Researcher: How does a small helical binder cover a largely greasy surface with charged side chains scattered along it? The target is an ArnR1-like winged helix-turn-helix domain-containing protein from Methanosarcinales.

Target sequence: MTDDINPDYEYEVARFYQSLGINQGIGDIQYRLILKVLEANKDRSTEFSEIRKYTDPFAERGSIGSKIKTVFLRNELAVKIKHGGYKITNKGLVAANLLKVSTLFYREVDKLSNIIDRMP

Starting 71-residue minibinder: SREELAKELVESLRSLVAFVDFAVDEGNFELAKKLAKHEVKYAEAILKYAKDPEDIEEVRRFLEKMKRVAQ

Structure prediction before any mutation:
Amino acid sequence: MTDDINPDYEYEVARFYQSLGINQGIGDIQYRLILKVLEANKDRSTEFSEIRKYTDPFAERGSIGSKIKTVFLRNELAVKIKHGGYKITNKGLVAANLLKVSTLFYREVDKLSNIIDRMP
Amino acid sequence: SREELAKELVESLRSLVAFVDFAVDEGNFELAKKLAKHEVKYAEAILKYAKDPEDIEEVRRFLEKMKRVAQ
């Protein structure tokens, strides 16, 4: 489940969307990684440390904590669990589906660009 | 072959158009607009390459659709 998360690729995808002017949500590396970890663990709570495992190369601990609070908790994409940790909501699963679509879109763009570059 | 590459490009564009349709169906019109604007560029590039009249007509339909969404 989480073994399928490739942070460097998520960054590449995020950079593409930033080039289109989409700097939040699907264009935000922190958002992408947090949401993918929560979705991968949809049947259980996710500890803050599990999220940091993926986000540490890209952001400070405080920045990630703030993103969880102001985006995920405030918008009810996740809830905080009694023992510490977070669990994705049904609304968060809908957002995760949009995230999957955003990745598939980038893959088609990348494939199409490579074909065009190789045309005689 | 050139014809095989052109068919692959049209298939990829069709997939990209479907993602714009997804965004519209979700009510995410700002996302749909940004994606459509980007796809106009690819449709235009494919038109410079494609030779098959059926492909050209399909790509022109996609281009017009994406322009409408991109407004």

Modeller: It lays two helices against the mostly helical site. Every structure and binding effect we discuss is computed, not measured.

Researcher: In helix 1, binder Phe19 rests on target Val101, Leu104 and Phe105, while binder Glu26 has no steady contact. Does Phe19Gly+Glu26Pro weaken the interaction?

Modeller: Yes, it is predicted to, and no reliable bound pose emerges. Glycine removes the ring and both new residues tend to destabilize helices, so either change could be responsible.

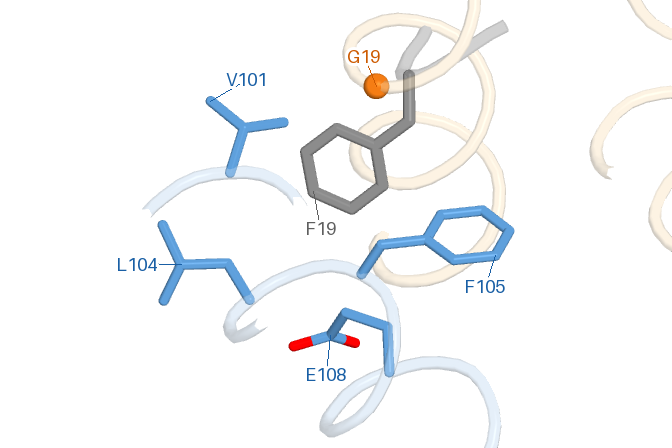
Phe19Gly beside target Val101, Leu104, Phe105 and Glu108, with the old side chain gray, the new orange and target residues blue. Throughout, dashed lines are the polar contacts of just the one model drawn; the discussion ignores those that don't recur across predictions.

Researcher: Binder Phe22 touches target Val101. Does binding get worse or better with Phe22Tyr?

Modeller: Most likely neither, by prediction. Tyrosine keeps that contact, presumably through the same ring. The starting design remains the current lead.

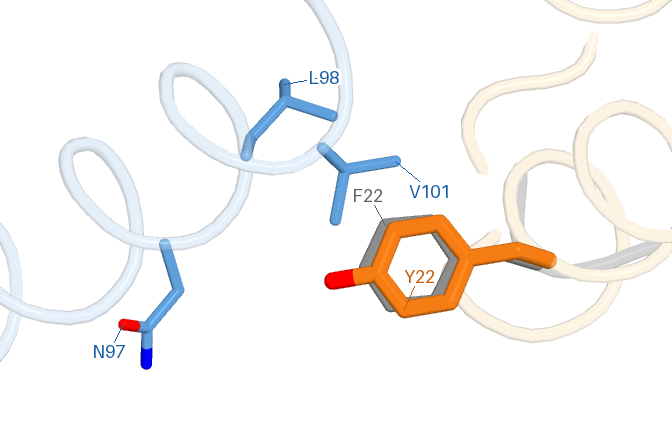
Phe22Tyr near target Asn97, Leu98 and Val101.

Researcher: Asn28, in the binder's loop, grazes target Leu98. If I introduce Asn28Glu, does binding go down?

Modeller: No, predicted binding goes up. Glu28 settles against that leucine, perhaps because its extra methylene adds reach. This mutant becomes the current lead.

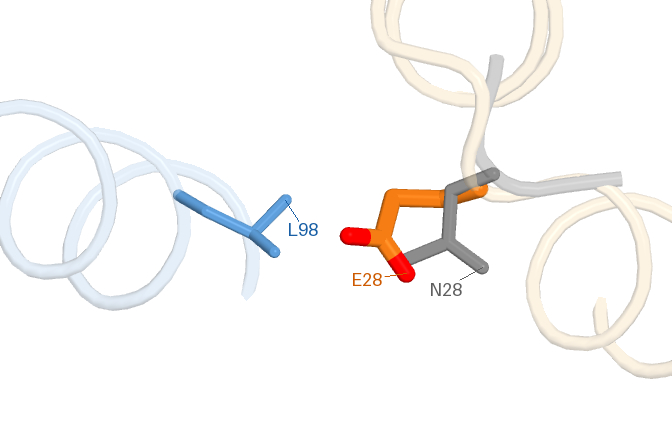
Asn28Glu beside target Leu98.

Researcher: Binder Phe19 and Glu39, on different helices, both contact target Phe105. Is Phe19Tyr+Glu39Arg neutral?

Modeller: No, it is predicted to be very detrimental, with no dependable pose. A hydroxyl or a long cationic side chain may be costly against this nonpolar patch, but their effects aren't separated.

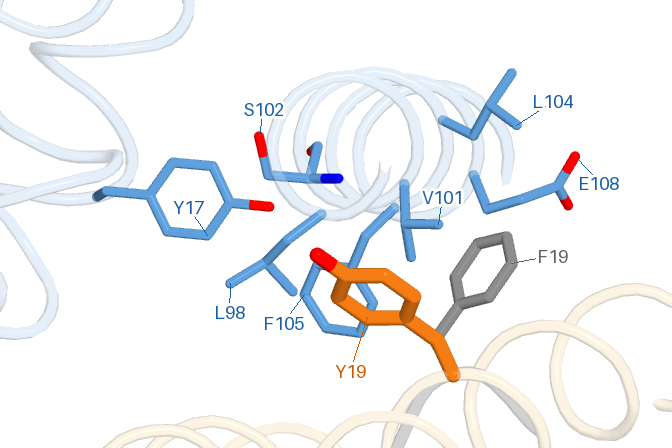
Phe19Tyr, laid onto the earlier design's pose, near target Val101, Leu104 and Phe105.

Researcher: Binder Leu13 and Glu26 just brush target Leu112 and Val94, respectively. Does Leu13Lys+Glu26Arg weaken the interaction?

Modeller: Yes, severely in the prediction, and the binder's placement becomes uncertain. Such light contacts explain little, though lysine might disturb packing between the binder's helices.

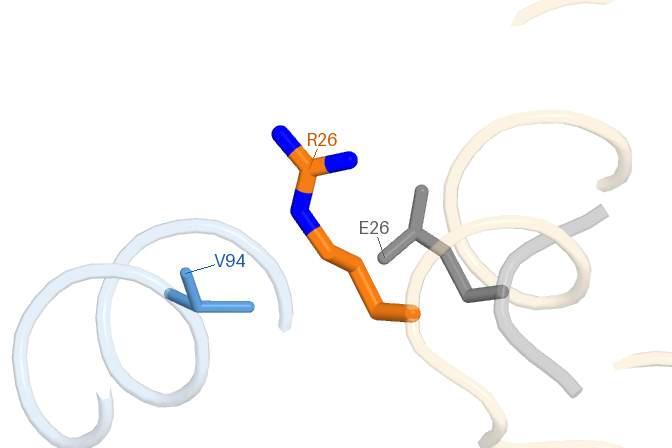
Glu26Arg beside target Val94.

Researcher: Binder Ala6 has no steady contact, and Phe22 still meets target Val101. Is binding worse or better with Ala6Val+Phe22Tyr?

Modeller: Far better, the predictions say, and both changes join the current lead. Val6 skims target Met119, which binder Leu9 releases, and Tyr22 covers target Leu98 and Val101. Phe22Tyr alone is neutral in the starting design, so the gain may come from valine or from a combination, possibly involving binder Glu28.

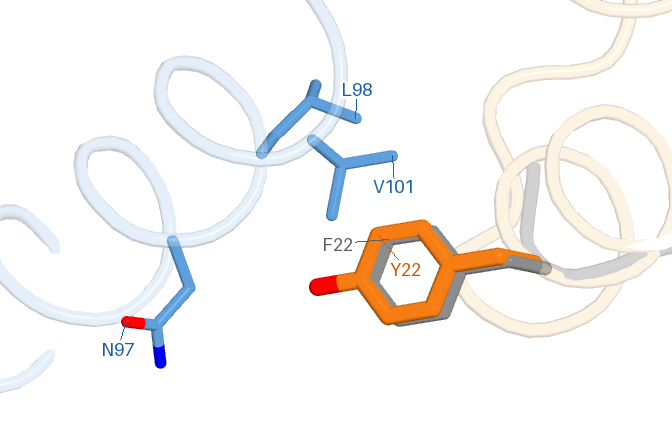
Phe22Tyr with target Asn97, Leu98 and Val101.

Researcher: In helix 2, binder Lys34 touches target Gly21 and Ile22, hydrogen-bonding to the glycine's backbone, while Glu39 meets target Phe105. If I introduce Lys34Gln+Glu39Ile, does binding drop?

Modeller: No, it is expected to rise, and both changes carry forward. Gln34 keeps only target Ile22, and Ile39 stays on target Phe105. Binder His38 gains target Val109, while binder Arg2 loses target Pro120. Isoleucine plausibly suits an aromatic neighbour better than a carboxylate does, though neither change is isolated.

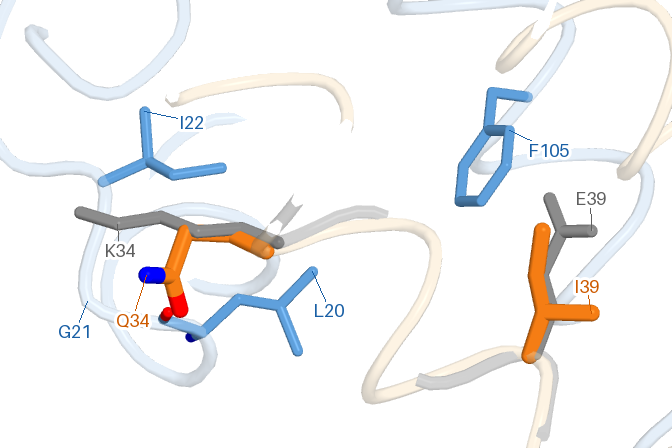
Lys34Gln+Glu39Ile near target Gly21, Ile22 and Phe105.

Researcher: Binder Leu16 nestles among target Phe105, Glu108 and Val109, and Glu26 grazes target Val94. Is Leu16Phe+Glu26Asp neutral?

Modeller: No, it is computed to be highly detrimental, leaving no trustworthy pose. The rigid ring may not fit, and aspartate may weaken the helix.

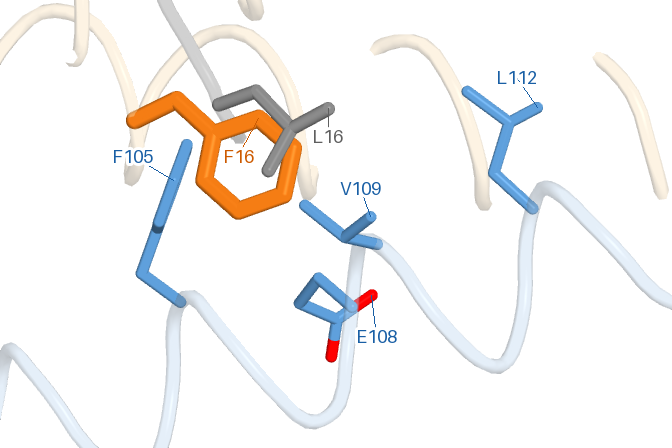
Leu16Phe among target Phe105, Glu108, Val109 and Leu112.

Researcher: Binder Ile46, in helix 2, makes no lasting target contact. Does Ile46Phe weaken the interaction?

Modeller: Yes, greatly, as modelled. Phe46 makes no lasting contact either, but binder Leu9 replaces Leu5 on target Met119, and Gln34 leaves target Ile22. The larger residue may shift the binder's own packing.

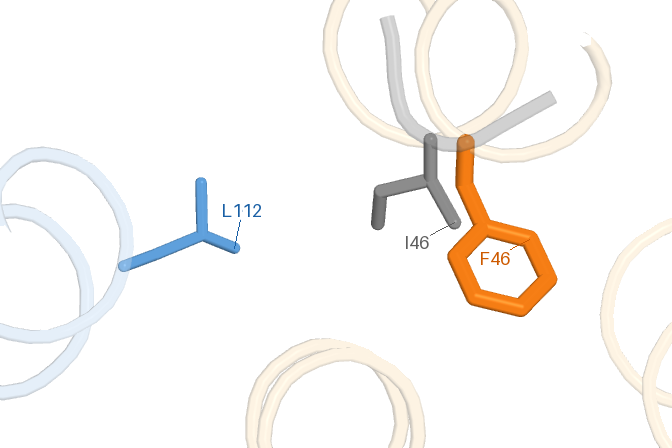
Ile46Phe with target Leu112.

Researcher: Binder Leu5 lies against target Ile115 and Met119, and Gln34 against target Ile22. Is Leu5Glu+Gln34Gly worse or better?

Modeller: Far worse, by prediction. Glu5 only brushes its partners and Gly34 loses contact, although binder Arg2 and Leu9 pick up target Met119. Thinner packing at both ends of the site is a likely cause.

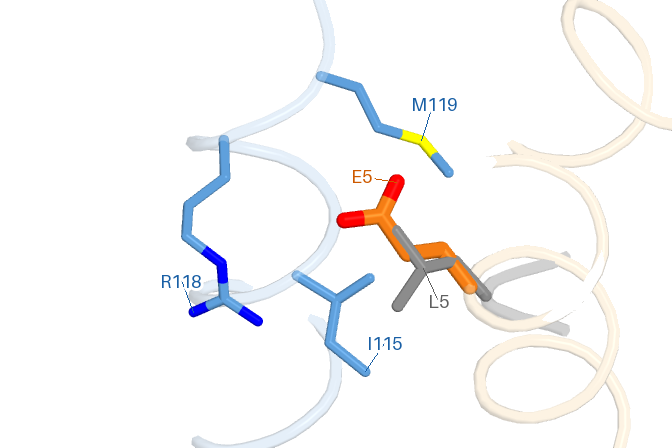
Leu5Glu near target Ile115, Arg118 and Met119.

Researcher: Binder Gln34 touches target Ile22, and Tyr49 touches target Met119. If I introduce Gln34Phe+Tyr49Trp, does binding go down?

Modeller: Yes, predicted binding drops. Both contacts persist and Trp49 adds target Ile116, so the contacts don't explain the loss.

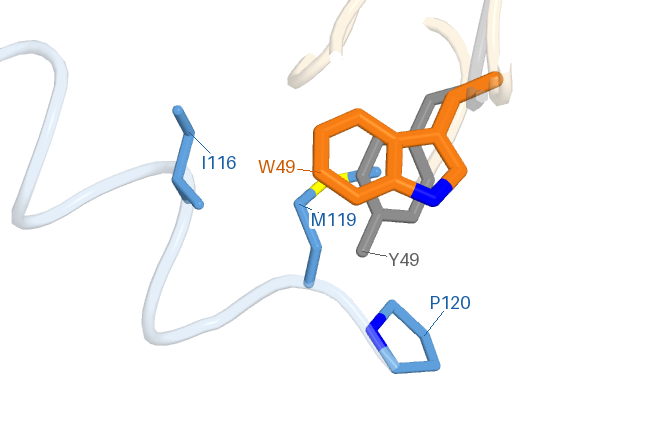
Tyr49Trp near target Ile116, Met119 and Pro120.

Researcher: Binder Glu8, in helix 1, lightly touches target Ile115. Is Glu8Trp neutral?

Modeller: No, it is predicted to be strongly detrimental. Trp8 presses on that isoleucine, but binder Leu5 loses target Met119 and binder Ser12 loses target Glu108. The bulky ring may nudge the helix out of position.

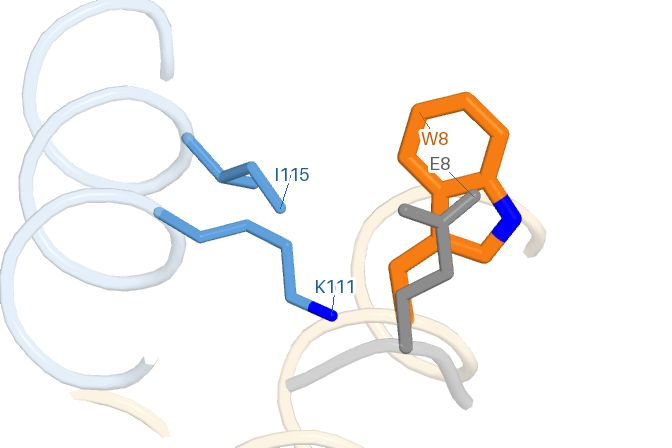
Glu8Trp beside target Lys111 and Ile115.

Researcher: Binder Leu35 contacts target Tyr17 and Phe105, and binder Ile39 shares the latter. Does Leu35Phe+Ile39Leu weaken the interaction?

Modeller: Yes, the computed weakening is large. Both positions keep their partners, while binder Leu5 loses target Met119. Side-chain shape may matter here, but the contacts offer no clear explanation.

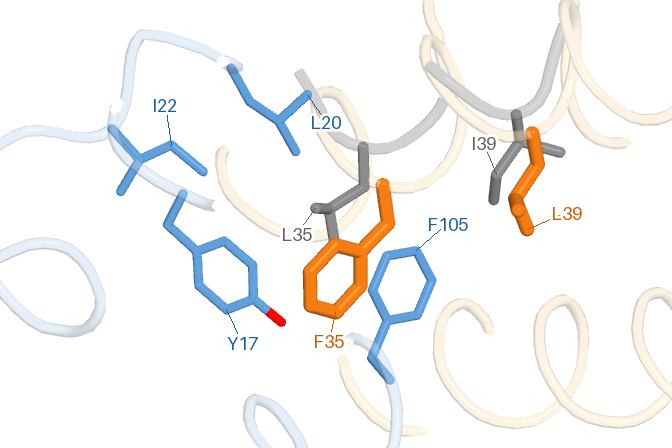
Leu35Phe+Ile39Leu near target Tyr17, Leu20, Ile22 and Phe105.

Researcher: Binder Gln34 meets target Ile22, and His38 meets target Phe16, Leu20 and Val109. Is binding worse or better with Gln34Lys+His38Glu?

Modeller: Better, by prediction, making this the current lead. Lys34 keeps target Ile22 and regains the hydrogen bond to target Gly21. Glu38 touches only target Leu20, and binder Tyr42 loses target Ile116 and its hydrogen bond to target Ser113. The restored bond may compensate, or the new lysine and glutamate, a turn apart, may stabilize their helix.

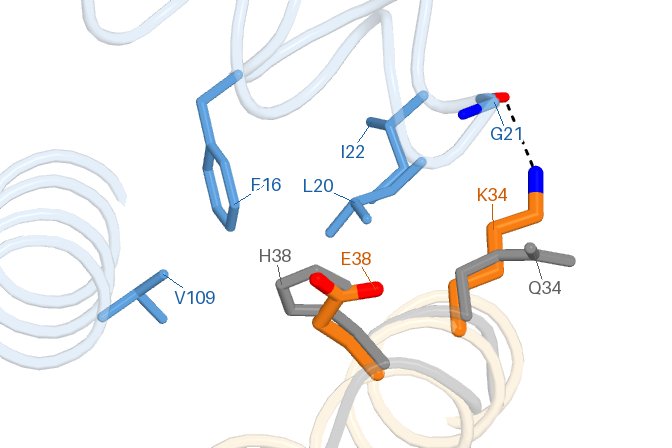
Gln34Lys+His38Glu near target Phe16, Leu20, Gly21, Ile22 and Val109.

Researcher: Binder Leu16 sits on target Phe105, Glu108 and Val109, and Leu35 on target Tyr17 and Phe105. If I introduce Leu16Met+Leu35Ile, does binding fall?

Modeller: No, it is expected to hold steady, so the current lead stays. Those contacts remain, and Met16 reaches target Leu112 as binder Ser12 loses it. Similarly sized nonpolar residues seem acceptable.

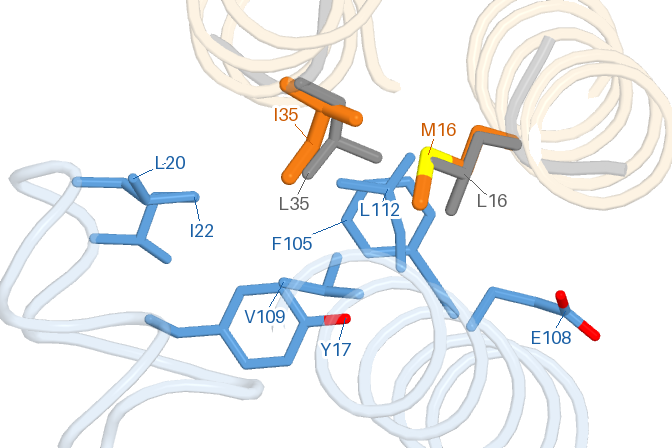
Leu16Met+Leu35Ile near target Tyr17, Phe105, Val109 and Leu112.

Researcher: Binder Lys34 engages target Gly21 and Ile22, while Tyr42 covers target Val109 and Leu112. Is Lys34Gln+Tyr42Val neutral?

Modeller: No, it is very detrimental in the prediction. Gln34 lacks the hydrogen bond, and Val42 retains only target Leu112. An earlier lead accommodates Gln34, so I suspect the lost ring, although lysine could matter more beside binder Glu38.

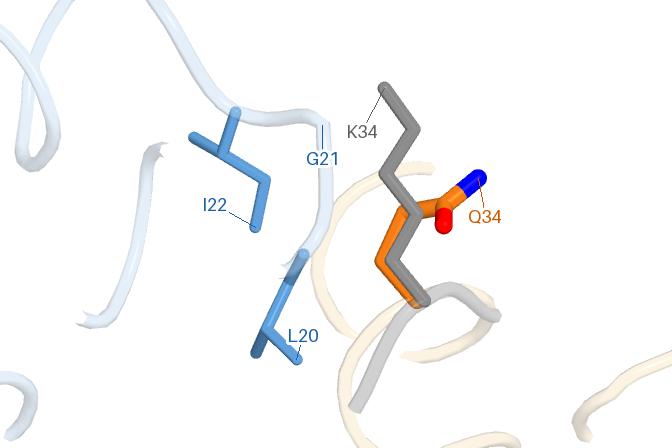
Lys34Gln beside target Leu20, Gly21 and Ile22.

Researcher: With binder Leu16 on target Phe105, Glu108 and Val109, and Lys34 on target Gly21 and Ile22, does Leu16Met+Lys34Ile weaken the interaction?

Modeller: No, the modelled interaction is essentially unaffected, and neither change is kept. Met16 again adds target Leu112. Ile34 lies against target Leu20 and Ile22, which may offset the missing hydrogen bond.

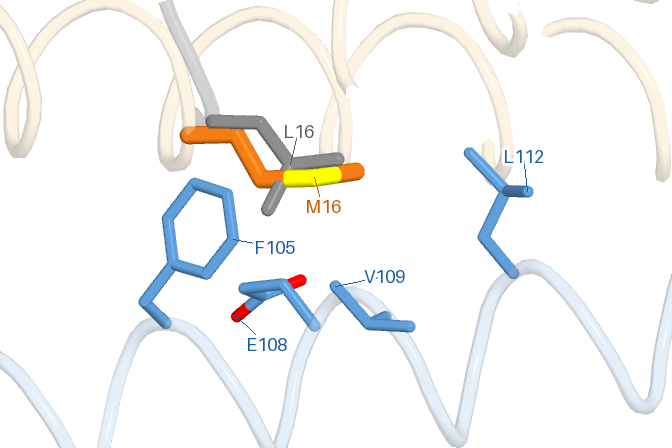
Leu16Met among target Phe105, Glu108, Val109 and Leu112.

Researcher: Which design comes out best overall?

Modeller: The one carrying Ala6Val+Phe22Tyr+Asn28Glu+His38Glu+Glu39Ile. It is predicted to bind far better than the start, with a confidently modelled interface.

Its sequence: SREELVKELVESLRSLVAFVDYAVDEGEFELAKKLAKEIVKYAEAILKYAKDPEDIEEVRRFLEKMKRVAQ

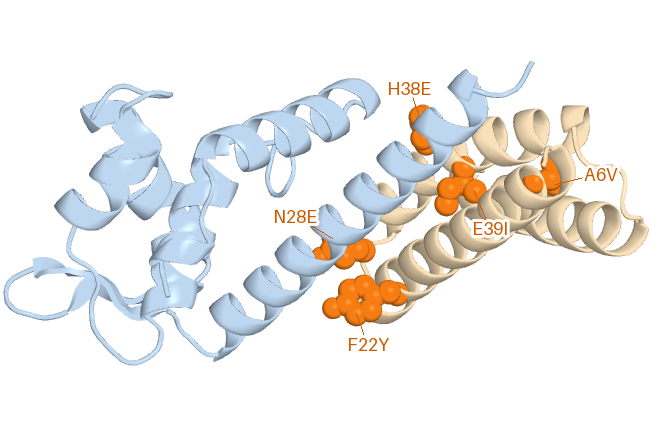
The final complex, with the target pale blue, the binder pale orange and side chains that differ from the start as orange spheres.

Researcher: What does this target want from a binder?

Modeller: The predictions favor a long, closely fitted nonpolar face. Centrally, binder Leu16, Phe19, Leu35 and Ile39 surround target Phe105, with Met16 plus Ile35 tolerated, and aromatic Tyr42 covers target Val109 and Leu112. At one end, binder Leu5, Leu9 and Tyr49 cover the patch around target Ile115 and Met119. At the other, binder Tyr22 and Glu28 reach target Leu98, and Lys34 bonds to the target's loop backbone, though that bond appears replaceable. Binder Val6 and Glu38 are favored as members of pairs.

They disfavor bulky rings at binder positions 8 and 46. Paired changes also caution against phenylalanine at 16 or 35, charge at 5 or 13, and removing the rings at 19 or 42. An added contact alone does not ensure better predicted binding.